# Nanobody substitutions against an Enterococcus YokE-like PH domain-containing protein

This site on a YokE-like PH domain-containing protein from Enterococcus posed a mixed chemical problem: a binder had to cover hydrophobic side chains on the strands while satisfying glutamates in the surrounding loops. All structures and binding effects described here were predicted by computation, and none was measured.

Target sequence: MGFILQHEELKNYLKERNLLFGSDKIVYAQLPAENYAWLSITTKSIVILQVDMFGRLVKEGELVLNAEQTAFRFMENTFASYNFIAKENEKNEEFFIFKISKRILGNKQHKRDLEDLKQLYIKK

Starting nanobody: QVQLVESGGGLVQPRGSLRLSCAASGFLFNLARMSWYRQAPGKEREMVSTISASGSSTNYSDSVKGRFTISRDNAKNTVYLHMNSLKPEDTAVYYCNAEGPSSDPWGQGTQVTVSS

A model of the two together, with the target as the first chain:
């Protein structure tokens, strides 16, 4: 278990990379193949900040997905987690599944941002 | 650090075939759409083909459709361009590119030369 980054540190990094937009909601997620990342989510983009085995950001390796062409859904996976599903829009042929715990020990803002995201994207 | 390293280019006669490879590192390859571009001398870099992150969706420029095939191996972080029925007009430096990394990386490319 490595260090748990705080939202201030994550926002500072995003600002340095010109990827902070002010409405960002930042949550921690598990990716396929046991990769872990912080997701910074806005109406325009999802920025994926990969972490290493010590929980530190993999610098300059961030990915930006275009949120305007991506459909998002939250689906309950377990009582303790959600699947956040991102699908490429019109064809629905490509999707990514991010597993997001409802809380992260040592980072209270994760839960607050997740609740905001959930209210925006809860299944309909 | 994001890196893209192209290989597999060379000299080939018309109607010949080549397979280009692009090894990627420094980003989550499985989440990135990958593309091949080419640039002939005195011309602008043009898109040749693109492939979705899972490999389920591909697209081709009109000039190569039916002759070139893009594919990827997510276990090896590698994207391929299989080129068949090559023409002198295909002569160019070929580059791969990842859509997503904020650094917008480009490698040195790999030269493909189709001679008569």
């Amino acid at each position: 278990m490595g260090f748990i980054l705080q939202h201030e540190e994550l926002k500072n990094y995003l600002k340095e990379r010109n990827l902070l937009f002010g409405s960002d909601k930042i949550v921690y997620a598990q990716l396929p193949a046991e990769n872990y990342a912080w997701l910074s989510i806005t109406t325009k983009s999802i920025v994926i900040l990969q972490v290493d085995m010590f929980g530190r950001l993999v610098k300059e390796g961030e990915l930006v997905l275009n949120a305007e062409q991506t459909a998002f859904r939250f689906m309950e996976n377990t009582f303790a987690s959600y699947n956040f599903i991102a699908k490429e829009n019109e064809k629905n042929e490509e999707f990514f599944i991010f597993k997001i715990s409802k809380r992260i020990l040592g980072n209270k803002q994760h839960k607050r941002d997740l609740e905001d995201l959930k209210q925006l994207y809860i299944k309909k | 650090q994001v890196q893209l390293v192209e290989s597999g280019g060379g000299l080939v006669q018309p109607r010949g075939s080549l397979r280009l490879s692009c090894a990627a590192s420094g980003f989550l390859f499985n989440l990135a759409r990958m593309s091949w571009y080419r640039q002939a001398p005195g011309k602008e870099r043009e898109m040749v083909s693109t492939i979705s992150a899972s490999g389920s969706s591909t697209n081709y420029s009109d000039s190569v459709k039916g002759r070139f095939t893009i594919s990827r191996d997510n276990a090896k972080n590698t994207v391929y361009l299989h080129m068949n029925s090559l023409k002198p007009e295909d002569t160019a430096v070929y580059y791969c590119n990842a859509e997503g990394p904020s650094s917008d990386p480009w490698g040195q490319g790999t030269q493909v030369t189709v001679s008569s």

Numbering ran sequentially along each chain, without an antibody scheme. Initially, the binder's CDR1 lay against target N35, Q50, L63 and F96 and formed a salt bridge with E88. CDR2 hydrogen-bonded to target E94, and CDR3 paired with the backbone of target E62 and V64. Each candidate was built from and compared with the template, the best design up to that point.

## P to L at position 101

With P to L at position 101, in CDR3, the candidate scored above the template. Proline had touched target L63, whereas leucine also reached G61, perhaps fitting this stretch more closely. Binder S103 gained a hydrogen bond to the target's E60 backbone, while binder F27 left target L63. The leucine was kept.

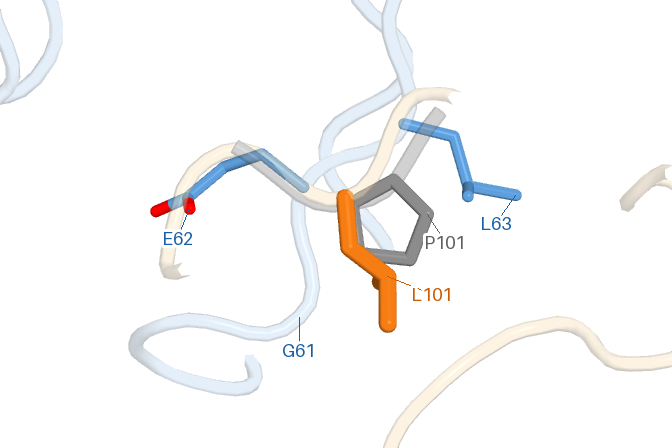
P to L at position 101, with the old side chain gray, the new one orange, and target G61, E62 and L63 blue. Throughout, dashed lines are the polar contacts of just the one model drawn; a bond that most other predictions lack is treated as absent in the text.

## S to H at position 102

S to H at position 102 was predicted to improve binding and was carried forward. Backbone pairing with target E62 survived. In place of serine's side-chain hydrogen bond to E62, histidine rested against target R17, L19 and E62 and bonded to the R17 backbone. The ring probably helped by combining packing surface with polar atoms.

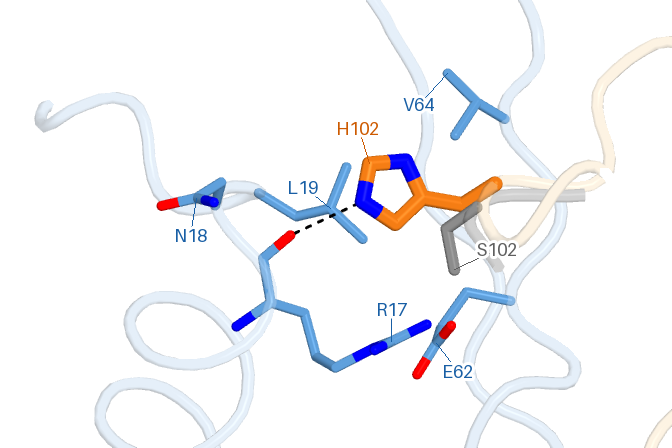
S to H at position 102, beside target R17, L19 and E62.

## L to Y at position 31

L to Y at position 31, in CDR1, scored about level with the template and was not adopted. Leucine had contacted target L31 and F96, and tyrosine added I48 and F98. Binder V2 also met target E60. The wider contact brought no clear advantage.

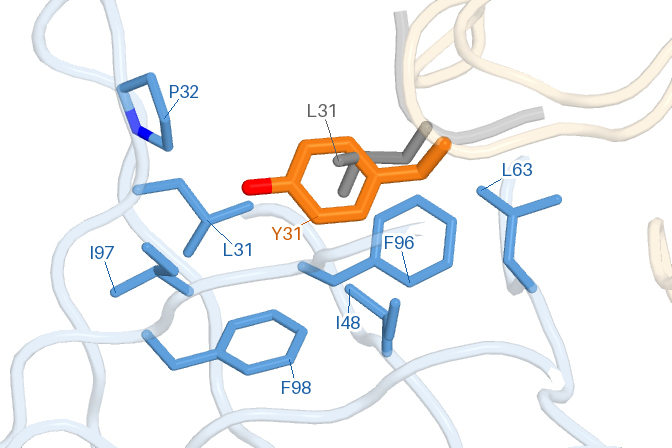
L to Y at position 31, among target L31, I48, F96 and F98.

## F to R at position 27, L to I at position 31, S to R at position 52

Together, these substitutions came out far behind in the prediction and were dropped. The nanobody sat differently. Binder R27 exchanged phenylalanine's contact with target G61 for L63 and a salt bridge to E88, and binder I31 added target I48, Q50 and F98. Binder R52 bonded to target N35, where serine had held E94. Losing that anchor may have mattered, but no substitution was isolated.

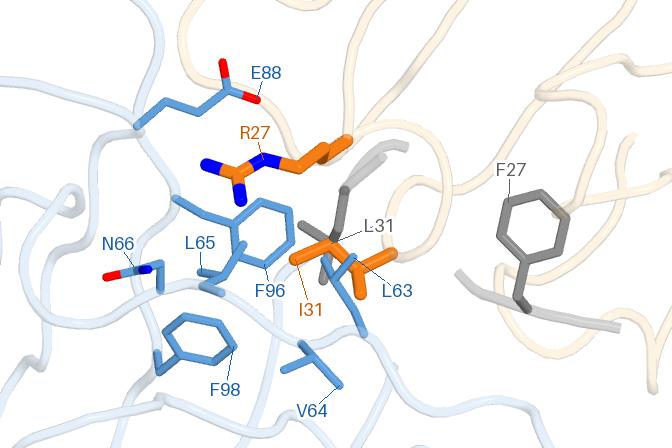
L to I at position 31 and F to R at position 27, near target L63, E88, F96 and F98.

## T to A at position 58

The prediction hardly moved for T to A at position 58, so the template stood. Neither residue made a lasting target contact from this part of CDR2.

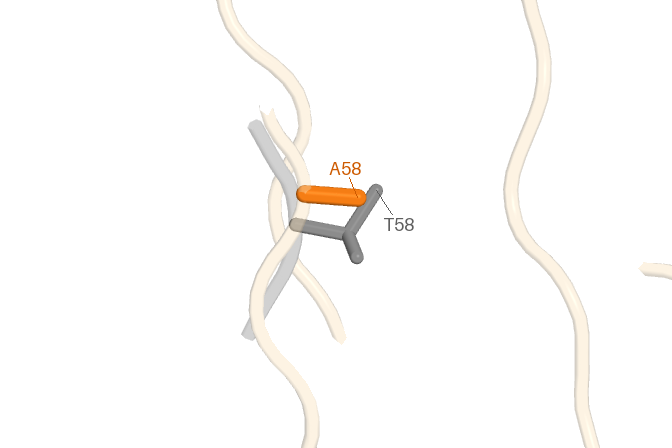
T to A at position 58, with no target residue close enough to draw.

## L to V at position 101

L to V at position 101 roughly tied with the template. The shorter valine kept target L63 but lost G61, while binder L31 picked up target L63, possibly compensating. Leucine stayed.

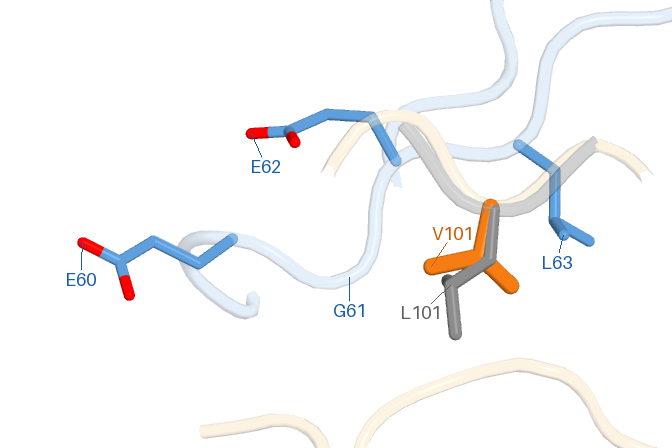
L to V at position 101, alongside target E60 through L63.

## A to Y at position 53

A to Y at position 53 left predicted binding about the same and was not retained. Alanine had touched only target F96. Tyrosine added packing and hydrogen bonds with target E88 and E94, and binder L31 reached target I48. The contacts did not explain the lack of benefit.

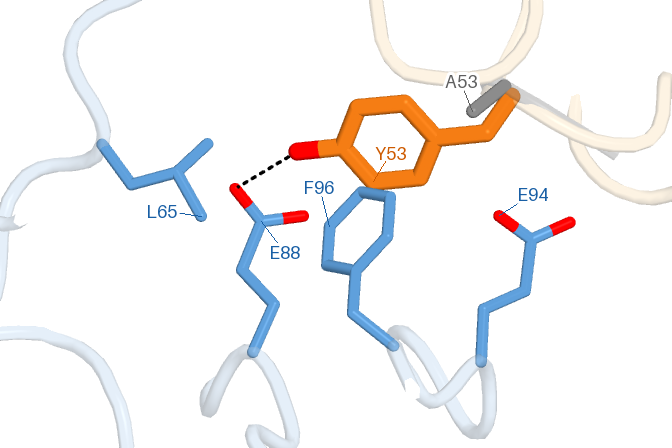
A to Y at position 53, near target E88, E94 and F96.

## L to F at position 31, S to N at position 54, L to F at position 101

This candidate scored far below the template and was discarded. The leucines had covered target L31, F96, G61 and L63, and the serine had bonded to target E94. The altered nanobody could not be placed reliably. Crowding by larger side chains was plausible, but their effects could not be separated.

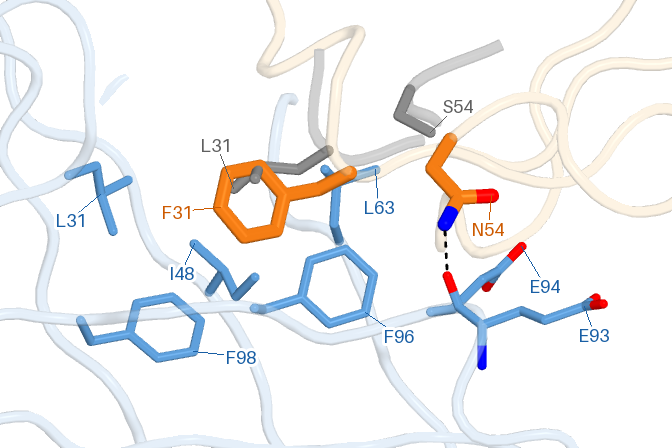
L to F at position 31 and S to N at position 54, with target L31, I48, E94 and F96.

## H to D at position 102

H to D at position 102 was predicted to impair binding severely, and histidine stayed. Its contacts with target R17, L19 and E62 gave way to an uncertain binding arrangement. Unlike serine or histidine, aspartate would bring a negative charge beside target E62, so repulsion was a likely cause.

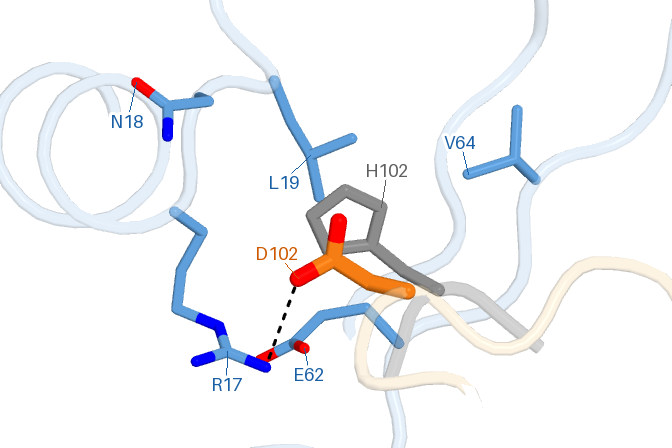
H to D at position 102, with target R17, L19 and E62.

## L to Y at position 31, A to I at position 53, S to G at position 54

This combination came out ahead in the prediction and became the template. Binder Y31 kept target L31 and F96, added P32, I48 and F98, and hydrogen-bonded to the I97 backbone. Binder I53 extended from target F96 to E88 and E94. Although position 54 lost its hydroxyl, the backbone of binder residues 53 to 56 now bonded to target E94. Glycine may have let the loop curl around that carboxylate, though this candidate alone could not assign credit.

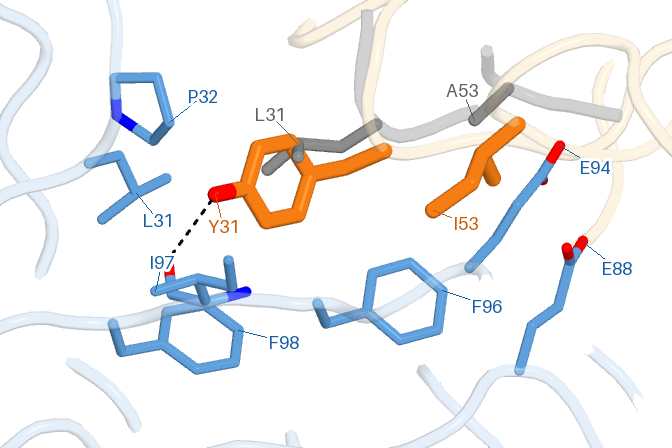
L to Y at position 31 and A to I at position 53, against target P32, E88, E94, F96 and I97.

## E to S at position 99

E to S at position 99 scored below the template, so glutamate was retained. Both residues only grazed target L63. However, binder Y31 lost its bond to target I97, and binder I53 lost target E88, suggesting an indirect effect on loop placement.

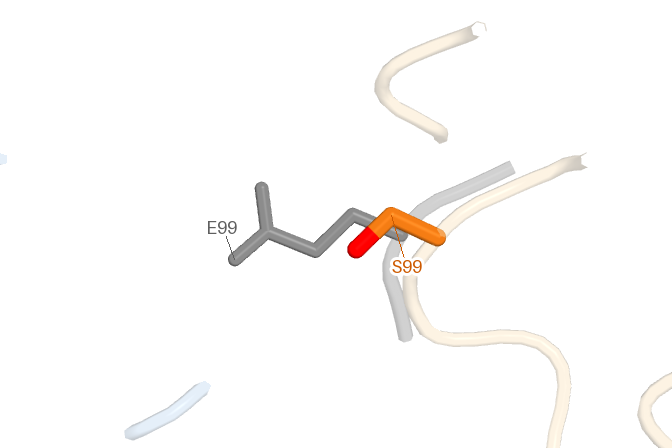
E to S at position 99, with no target residue within drawing range.

## D to N at position 104

D to N at position 104 made little difference to predicted binding and was set aside. Neither side chain engaged the target steadily, which probably made the charge dispensable.

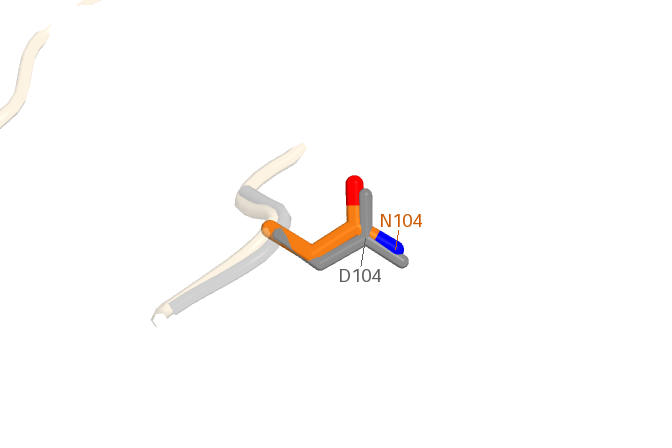
D to N at position 104, with no target residue near enough to show.

## Y to L at position 31

The reversal, Y to L at position 31, came out behind in the prediction. Leucine kept target I48, F96 and F98 but lost target L31, P32 and the I97 hydrogen bond. Tyrosine therefore contributed in this template and stayed. Since it had been neutral earlier, its value apparently depended on the altered CDR2.

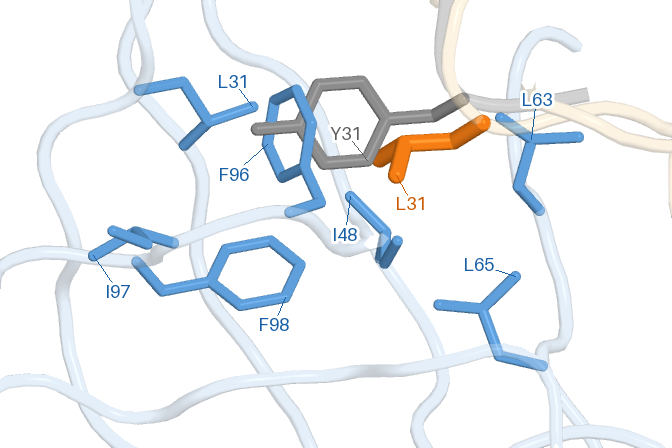
Y to L at position 31, among target L31, I48, F96, I97 and F98.

## S to Y at position 103

S to Y at position 103 scored on a par with the template, which was unchanged. A hydrogen bond to the target's E60 backbone was traded for packing against target R17, while binder H102 stopped packing against target E62. Gains and losses may have cancelled.

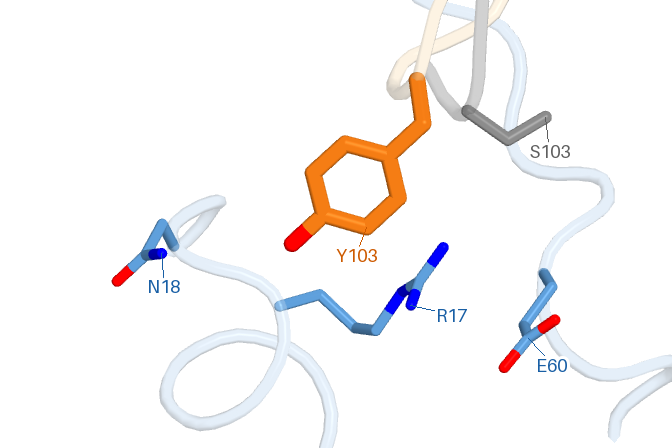
S to Y at position 103, near target R17, N18 and E60.

## G to P at position 55

Predicted binding fell sharply with G to P at position 55, and glycine was kept. Its backbone had bonded to target E94, which proline scarcely reached. Binder S56 also lost a hydrogen bond to target E94, and binder I53 lost target E88. Proline lacks a backbone NH and restricts loop shape, either of which could have disrupted the carboxylate's cradle.

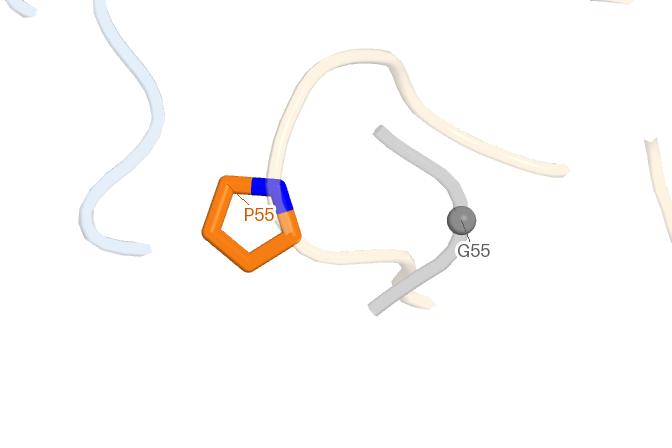
G to P at position 55, with the old binder laid onto the new pose and no target residue close enough to draw.

## L to I at position 28

L to I at position 28 was essentially neutral in the prediction and was not taken up. Isoleucine preserved contact with target N35 and Q50 and added target L31, while binder I53 slipped off target E88. Either aliphatic shape seemed acceptable.

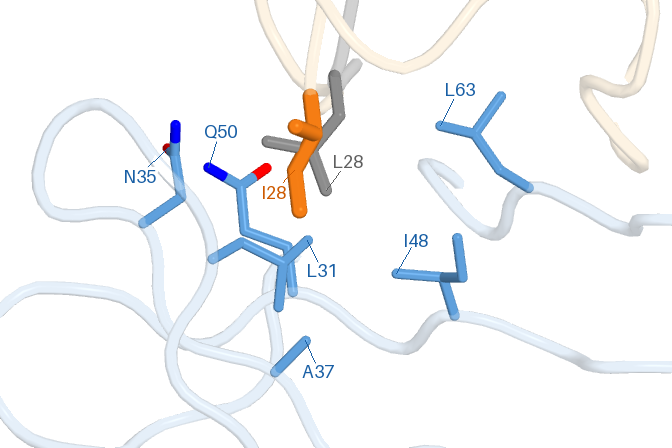
L to I at position 28, beside target L31, N35 and Q50.

## L to F at position 28, Y to I at position 31, S to R at position 56

These substitutions were jointly predicted to impair binding and were not kept. Binder F28 added target L31 and I48, but binder I31 held only target I48, L63 and F96, without the I97 bond. Binder R56 lacked serine's side-chain bond to target E94, and binder I53 lost target E88 and F96. Removing tyrosine probably contributed, as in the earlier reversal.

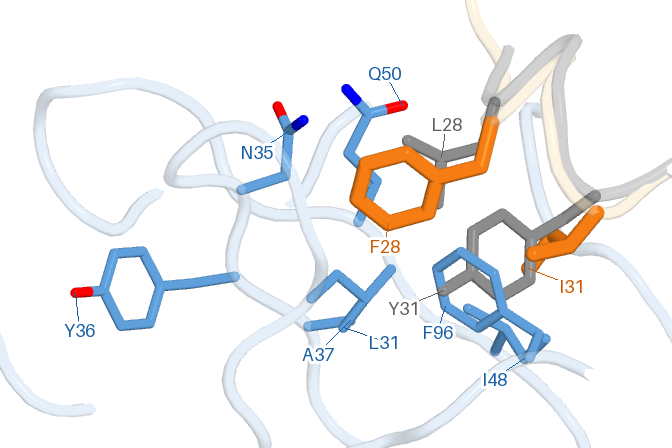
Y to I at position 31 and L to F at position 28, with target L31, N35, I48, Q50 and F96.

## N to S at position 30

N to S at position 30 scored above the template and was adopted. Neither residue contacted the target consistently, but binder A32 now met target L63. A small shift in CDR1 was a possible explanation.

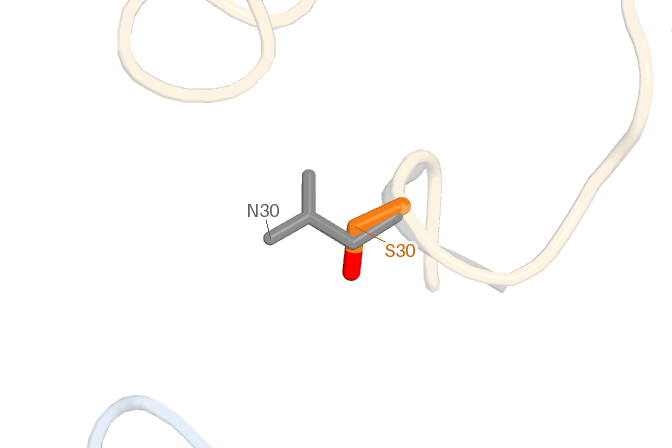
N to S at position 30, with no target residue close enough to appear.

## What the predictions favored

The best design carried S30, Y31, I53, G54, L101 and H102. It scored far above the starting nanobody, with a confidently predicted interface.

Final sequence: QVQLVESGGGLVQPRGSLRLSCAASGFLFSYARMSWYRQAPGKEREMVSTISIGGSSTNYSDSVKGRFTISRDNAKNTVYLHMNSLKPEDTAVYYCNAEGLHSDPWGQGTQVTVSS

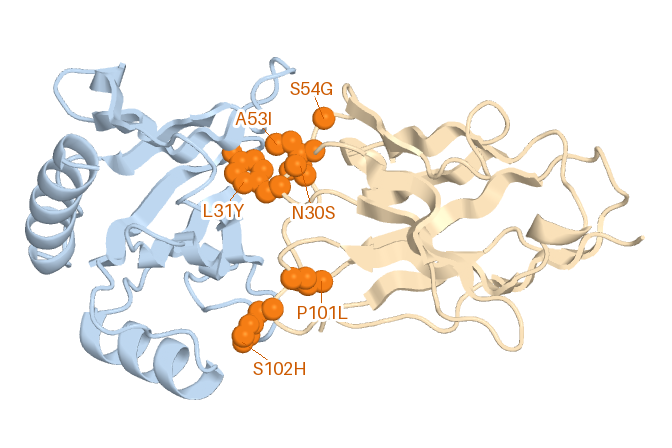
The whole final complex, with the target pale blue, the binder pale orange, and side chains that differ from the start as orange spheres.

In CDR1, the predictions favored tyrosine at binder position 31, covering the hydrophobic strands and bonding to the target's I97 backbone, when accompanied by binder I53 and G54. Leucine or isoleucine suited position 28, serine was preferred to asparagine at 30, and binder R33, never varied, supplied the salt bridge to target E88.

In CDR2, they favored surrounding target E94 with the backbone of binder residues 53 to 56 and the hydroxyls of S52 and S56. In CDR3, they favored backbone pairing with target E62 and V64, leucine or valine at binder position 101 against target L63, and histidine at 102. Binder positions 58, 103 and 104 tolerated the substitutions tried.

The predictions argued against proline at 55, aspartate at 102, serine at 99 and a return to leucine at 31. Extra contacts from a larger side chain did not by themselves ensure better predicted binding.